Shaping a minibinder to the YprB ribonuclease H-like domain

This site on the YprB ribonuclease H-like domain-containing protein posed a problem of mixed chemistry. Aromatic rings, which favor nonpolar company, lay near a cluster of acids, a few basic side chains and glycine-rich loops with accessible backbone. A 63-residue minibinder had to meet them all on a single fold.

Target sequence: MDIETTGFIGRSYPTVVGIAVDFPGDWFVEQLVGADITADAIRHVLEGVTTVYTFNGAGFDLPYLAWKPGVDLRRSLDHRDLMQWCRRAGLRGGLKRIEKSLGIQRSLPDVDGYDAVLLWQKYINEQSKDALDLLLEYNRADVENLYVLRNMLEGNHNWR

Starting binder: VRKRRFRVRPANDPSDEEYLDEDEFREFKKDVNDDLDDDDDGIYEVWFEDDDGDEYAFNYKVR

This is the structural model for those sequences.
């Protein structure tokens, strides 16, 4: 799971919530956008899920969603932070650094969280659908790579 | 002064605030992504001003 926002907890709102959902024999990415981001919508996507994986989400993504839209996934799900798991496995740095170390390809490698803020503003202020599409592609790239990383870590049981 | 476009501080240590121009902010993002200390949560508060003078604030999360 990965989120995009317009700013700080207390003074902003979430813009994208991306979730890679794993089910028997397949997986897919669900993205909730703007006003569609509600506590009920998030709970519906996570129906039957017992574990949520994030990268550095313990300090931001989970507390953020507990504030707005008011769903505290830390109380209802087992949370596994892939950043902490990677550190225990001797993999250092942020997600992009770890992807490079593991040979994981990334679409949009030059787009970051600063660009995500600007893309949303362009969508809202200029009605640019292309800016929204790029923001969604960026969020999808992060979420898909979290799914790949989780599978690599689970496939190697020697990683602690 | 036009060199300092970004105000940046760790979310868990507001006293460690820096003022960065655009090139310095680019290097900051690269540095924290490449080499994040174990006691660093990788979450930063960022303020910037666009070309029209409007101010924005967001959390930069290392990922």
């Amino acid at each position: 799971m990965d989120i995009e926002t317009t700013g700080f907890i207390g003074r902003s709102y979430p813009t994208v919530v991306g979730i890679a959902v794993d089910f028997p024999g397949d997986w897919f990415v669900e993205q909730l956008v703007g006003a569609d981001i509600t506590a009920d919508a998030i709970r519906h996507v996570l129906e039957g899920v017992t574990t949520v994986y994030t990268f550095n989400g313990a300090g931001f993504d989970l507390p953020y969603l507990a504030w707005k839209p008011g769903v505290d996934l830390r109380r209802s799900l087992d949370h596994r932070d892939l950043m902490q798991w990677c550190r225990r496995a001797g993999l250092r740095g942020g997600l992009k650094r770890i992807e490079k170390s593991l040979g994981i390809q990334r679409s949009l490698p030059d787009v970051d969280g600063y660009d995500a803020v600007l893309l949303w503003q362009k969508y809202i202020n200029e009605q640019s659908k292309d800016a929204l599409d790029l923001l969604l592609e960026y969020n999808r790239a992060d979420v898909e790579n979290l799914y790949v990383l989780r599978n690599m870590l689970e496939g190697n049981h020697n990683w602690r | 002064v036009r060199k300092r476009r970004f105000r940046v501080r760790p979310a868990n240590d507001p006293s460690d605030e820096e003022y960065l121009d655009e090139d310095e902010f680019r290097e900051f993002k690269k540095d924290v992504n490449d080499d994040l200390d174990d006691d660093d949560d990788g979450i930063y508060e960022v303020w910037f001003e666009d070309d029209d003078g409007d101010e924005y604030a967001f959390n930069y999360k290392v990922r």

Every structure and outcome here was computed rather than measured, with effects judged by comparing predicted interfaces.

At the start, binder F6, F25, F48 and F58 gathered around target Y114, while the binder's third and fourth strands covered target F8 and F60. An acidic binder loop offered its backbone to target R87 and N56, and binder K61 and R63 reached into the target's acids. Each candidate carried one or more swaps, always in the binder, and was compared with the incumbent, the best design up to that point.

The first candidate, Y60W, left computed binding about level. The binder's tyrosine on the fourth strand had only grazed target D112, G113 and Y114. Tryptophan settled against G113, and binder N33 and L36 gained packing on target G94 and G93, but the added contact brought no clear advantage. The starting design remained the incumbent.

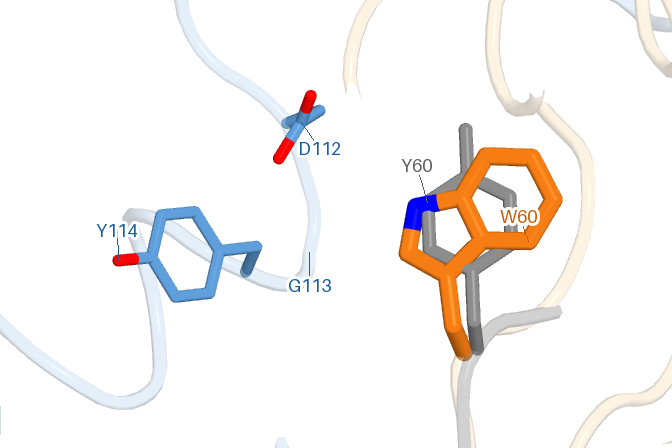
Y60W beside target D112, G113 and Y114, with the old side chain in gray, the new one in orange and target residues in blue. Dashes in these pictures mark polar contacts in a single prediction; the text counts only contacts that most of the models share.

With D37W+D40Y+F48W+N59F, computed binding went down. No reliable pose emerged, so only the old contacts could be read. Binder D37 and D40 had hydrogen-bonded to target R87 through their backbone, F48 had rested on target Y114 and L118, and N59 on target F8 and F60. So much added aromatic bulk may have crowded the interface.

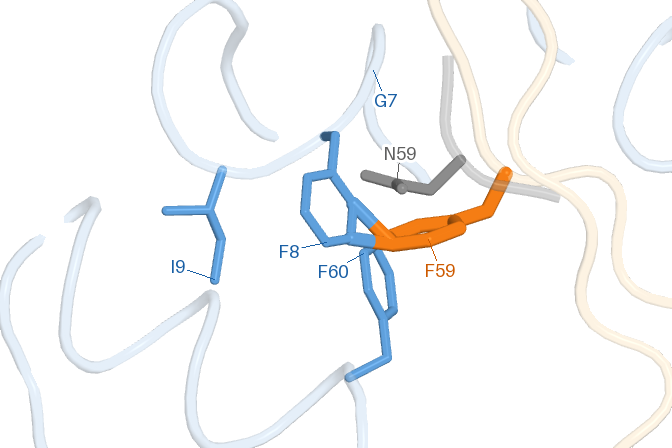
N59F with target G7, F8, I9 and F60.

D41N+F48Y+F58V+R63N underperformed in silico, and its placement was uncertain. Binder F58 had covered target Y114 and V117, a surface that valine would reach less easily. Asparagine at the binder's end could not reproduce R63's salt bridges to target D2, E4 and D142. With the ring at 48 and the loop residue facing target N56 also changed, no single swap could be blamed.

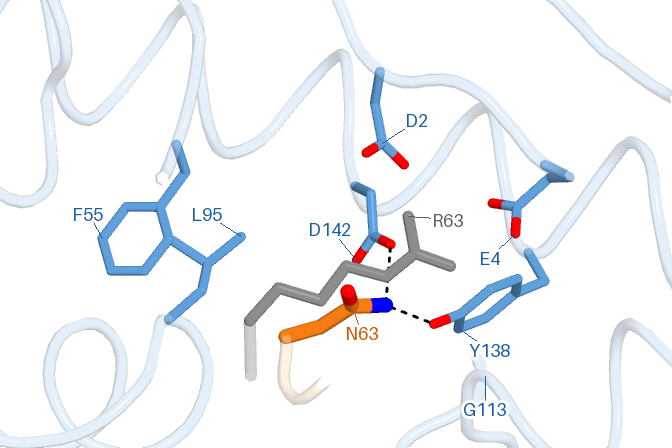
R63N among target D2, E4, Y138 and D142.

For F6D+D37E+F48Y, computed binding fell sharply. Binder F6, on the first strand, and F48, on the third, had both leaned on target Y114. A charge and a hydroxyl in that nonpolar cluster could be costly to bury, though the lack of a dependable pose left this an inference. D37E kept the loop's charge.

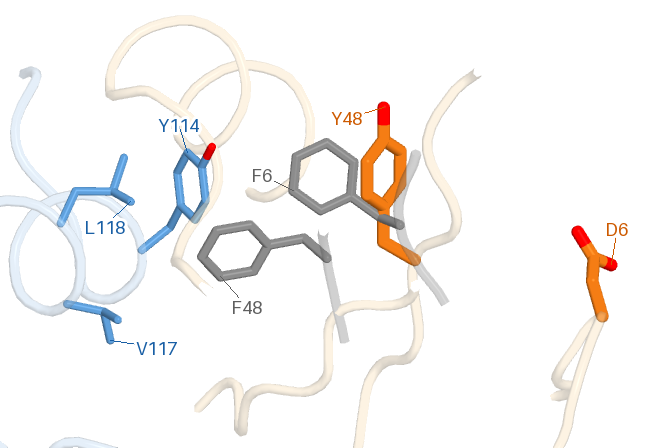
F48Y and F6D near target Y114, V117 and L118, overlaid on the earlier design's pose.

The candidate F6L+D40F+F48L underperformed in silico. It could not be placed with confidence. Leucines kept the binder residues facing target Y114 nonpolar but gave up their flat rings, so greasiness alone may not have sufficed. However, D40F also removed an acid from the loop beside target R87.

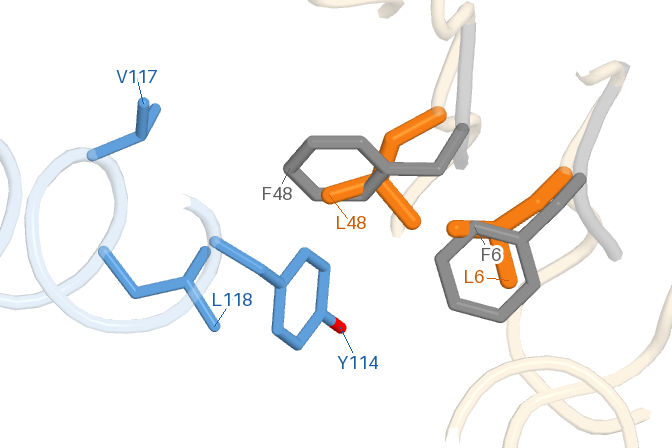
F48L and F6L with target Y114, V117 and L118.

F25Y+N33F+D38I+V46I sent computed binding down, leaving no trustworthy arrangement to inspect. On the binder's helix, F25 had touched target Y114 and N33 had made a backbone-to-backbone hydrogen bond with target G94. Binder D38 had bonded to target R87, while V46 only brushed target F8. Large nonpolar groups may have suited those close backbone approaches poorly.

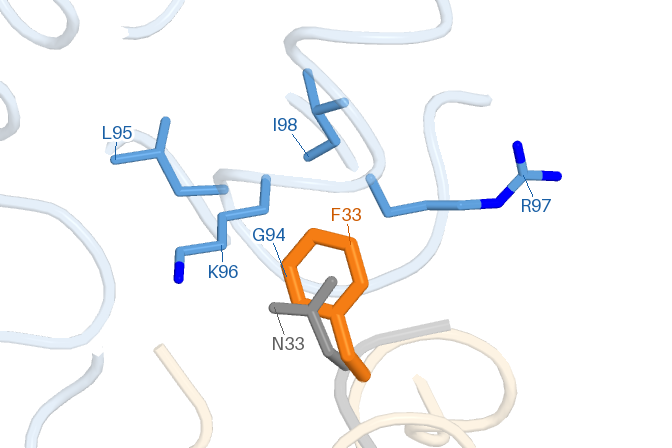
N33F near target G94, L95, K96 and R97, superimposed on the earlier design's pose.

E45D made no appreciable difference in silico. The shorter acid on the binder's third strand lay against target F8 just as glutamate had, and binder L36 picked up target G93. The extra methylene appeared dispensable, and the incumbent stayed.

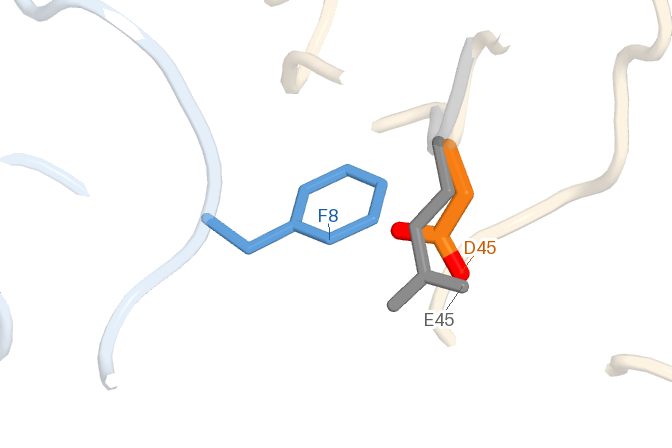
E45D next to target F8.

Under E27Q, computed binding was essentially unchanged. Neither the acid nor the amide at this binder helix position kept up any contact with the target, which probably explained why removing the charge mattered so little.

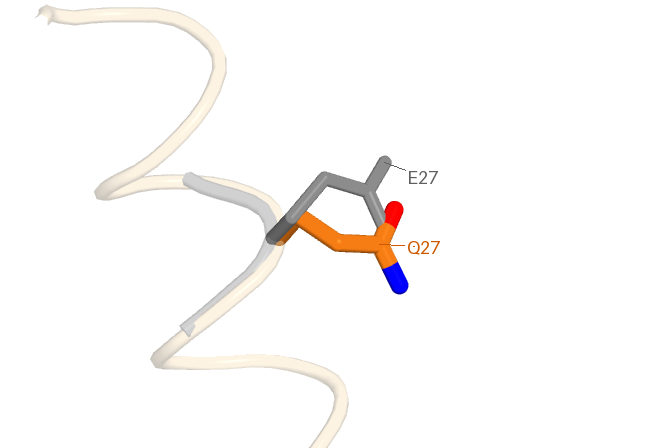
E27Q, with no target residue close enough to draw.

F25I+L36Y+I43V+E45A underperformed badly in silico. The binder residues replaced had touched target Y114 from position 25, M83 from 36, G59 and F60 from 43, and F8 from 45. Shrinking several while enlarging the loop leucine may have spoiled the fit in separate places, but no convincing pose was available to check.

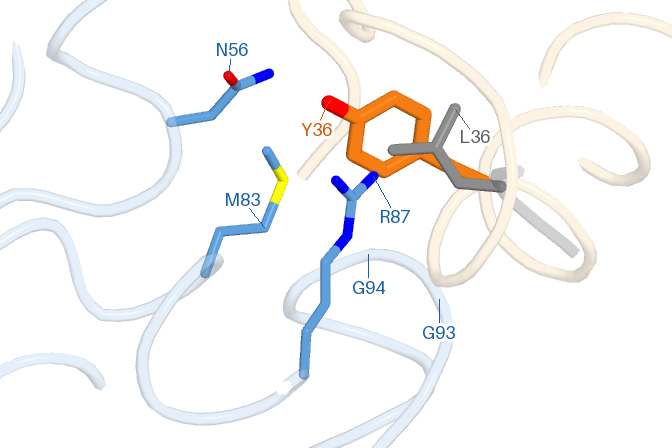
L36Y near target N56, M83, R87 and G93, laid over the earlier design's pose.

With F25L+N33H+D34L+F48L, computed binding dropped steeply, and the binder found no settled position. Rings that had flanked target Y114 again became leucines. The helix also changed at binder N33, which had bonded to target G94, and at D34, which had skimmed target G93 and R97. Losing aromatic packing was a plausible cause, though not an isolated one.

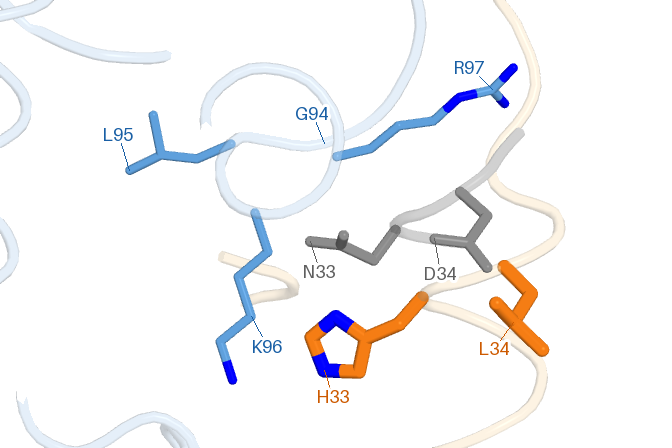
N33H and D34L alongside target G94, L95, K96 and R97.

A57G outperformed the incumbent in silico. The alanine on the binder's fourth strand had pressed against target F8, whereas glycine only grazed target T6, G7 and F8. Its neighbors gained, however: binder F58 reached target G7, and binder N59 hydrogen-bonded to the backbone of target I9. Binder L36 also met target G93, while binder Y56 loosened from target Q121. Removing the methyl seemingly let the strand settle against the target loop. This candidate became the incumbent.

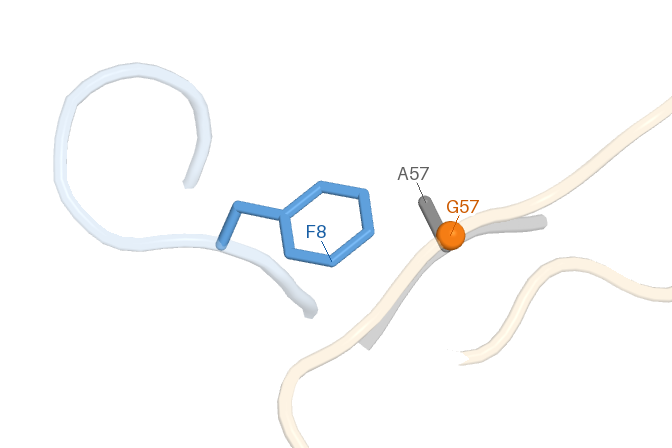
A57G beside target F8.

On that background, D37S+E45D+Y56V+R63Q made computed binding go up. Binder S37 kept the backbone bond to target R87, D45 stayed on target F8, and V56 lightly touched target V117 and Q121. Binder Q63 hydrogen-bonded to target D2 but gave up arginine's salt bridges and its contacts with target I3 and Y138. The bond from binder N59 to target I9 also vanished. The contacts did not explain the gain, but they showed that a design could improve without that arginine. All four swaps were carried forward.

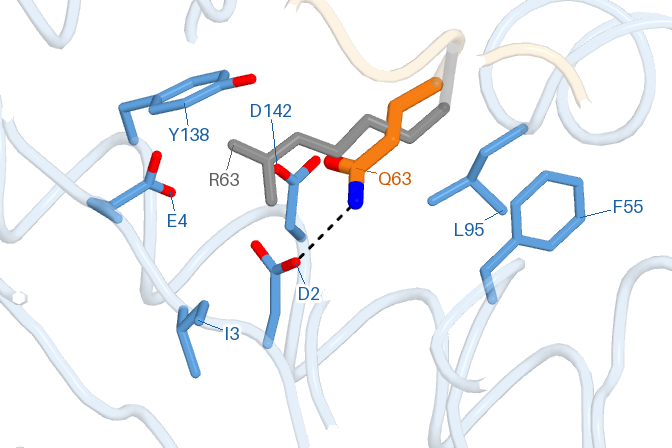
R63Q among target D2, I3, E4, Y138 and D142.

F25V+F58L+Q63K fell far behind the new incumbent in silico and yielded no credible pose. Binder F25 and F58 had both packed against target Y114, with F58 also covering G7 and V117. Lysine restored a positive charge where glutamine had bonded to target D2, yet any benefit failed to offset the other changes, perhaps because both rings were gone.

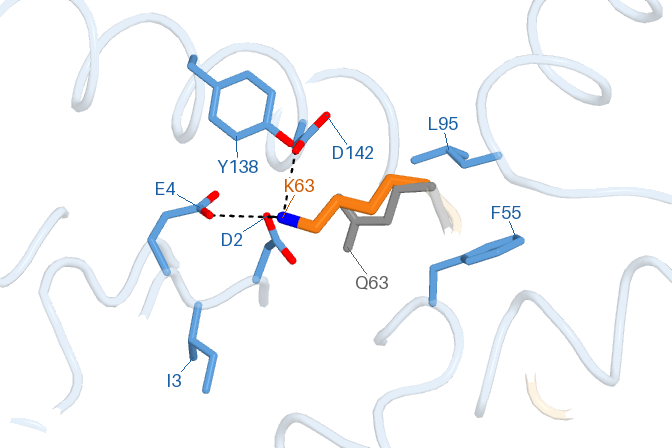
Q63K with target D2, E4, Y138 and D142.

Computed binding went far down with N33W+F58V+N59T+K61L. Binder K61 had formed salt bridges with target D2 and D61 and a hydrogen bond to the backbone of target F55, none of which a leucine side chain can make. The candidate also shrank binder F58, altered N59 over target F8 and F60, and put tryptophan where N33 had bonded to the backbone of target G94 and R97. With the pose unresolved, each remained a suspect.

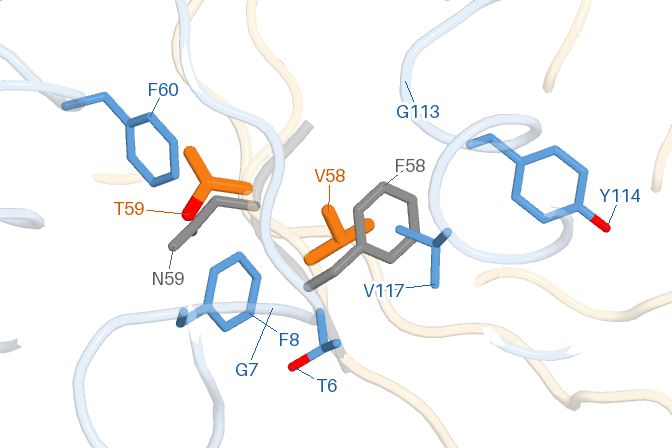
F58V and N59T near target G7, F8, F60, Y114 and V117.

D40S+F48M+Q63S underperformed by a wide margin in silico. Binder S40 still bonded to target R87, and M48 still touched target Y114 and L118, but S63 lost the bond to target D2 and merely skimmed its surroundings. Elsewhere, binder L36, D38 and Y60 lost their holds on target G93, R87 and D112, respectively. Serine may have been too short at the terminus, although the loosening was widespread.

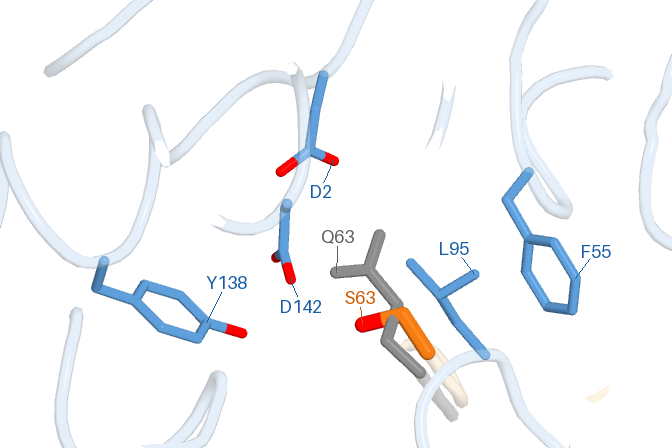
Q63S near target D2, F55, L95, Y138 and D142.

F6L+N33G+D41S+F48Y brought computed binding down. Binder L6 and Y48 kept their predecessors' partners around target Y114, and G33 and S41 preserved the backbone bonds to target G94 and N56. Position 33 lost its bond to target R97, while binder D38 gained a salt bridge with target R87 and binder Y60 met target G113. These shifts offered no clear explanation, since keeping a partner need not mean fitting it equally well.

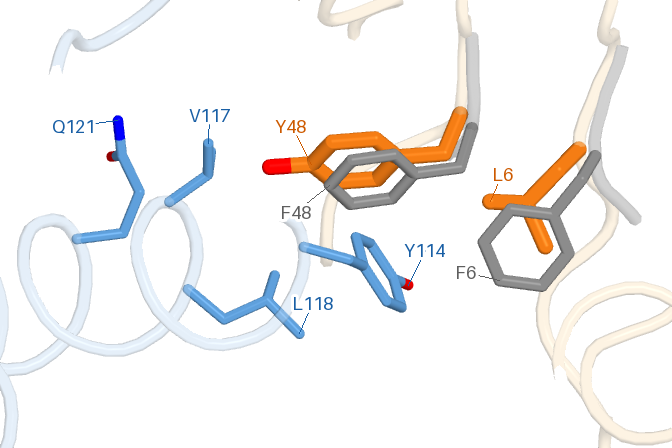
F48Y and F6L with target Y114, V117, L118 and Q121.

With V1Q+N33T+N59P, computed binding went up substantially. Binder position 1 stayed clear of the target. Binder T33 kept the backbone bond to target G94 and dropped the one to R97. Binder P59 packed on target G7 as well as F8 and F60, and binder Q63 gained a backbone-to-backbone bond with target K96. Proline's rigid, nonpolar ring may have suited this aromatic patch, but the credit belonged to the set, which was kept.

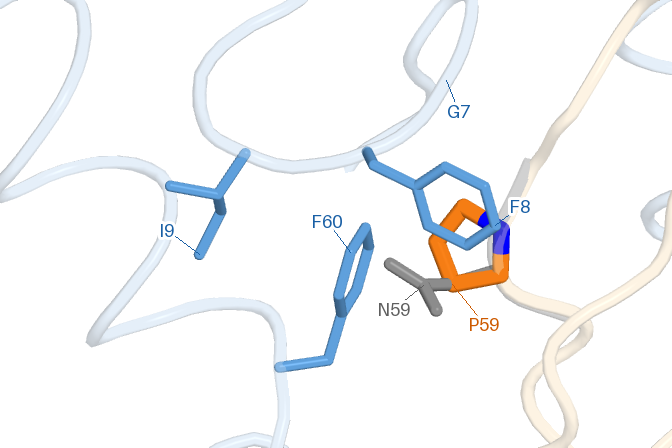
N59P against target G7, F8, I9 and F60.

That candidate was the best overall, with a confidently predicted interface and far better computed binding than the start. It carried V1Q+N33T+D37S+E45D+Y56V+A57G+N59P+R63Q.

Final binder: QRKRRFRVRPANDPSDEEYLDEDEFREFKKDVTDDLSDDDDGIYDVWFEDDDGDEVGFPYKVQ

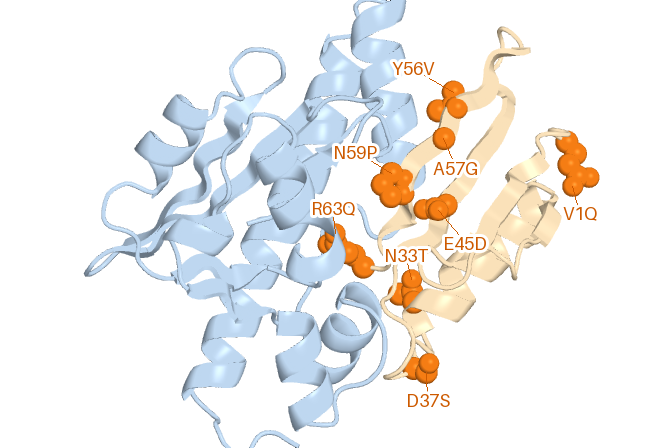
The whole final complex, with the target in pale blue, the binder in pale orange and side chains that differ from the start as orange spheres.

For this target, the predictions favored phenylalanines at binder positions 6, 25, 48 and 58, enclosing target Y114 and reaching V117 and L118. Every candidate that replaced one did worse, although none did so in isolation. Over target G7, F8 and F60, they favored a compact strand, with glycine at binder 57, the only gain traced to a single swap, and proline at 59. Binder W47 and a short acid at 45 completed the cover of target F8.

At the polar patches, the best design kept binder K61 between target D2 and D61, glutamine at 63 beside target D2, and binder K29 paired with target D112. Modest polar residues at binder 33, 37, 38, 40 and 41 presented backbone to target G94, R87 and N56. The predictions argued against thinning the aromatic cluster, loading that helix end and loop with bulky groups, or stripping the charge from binder K61, though each warning rested on swaps made in groups.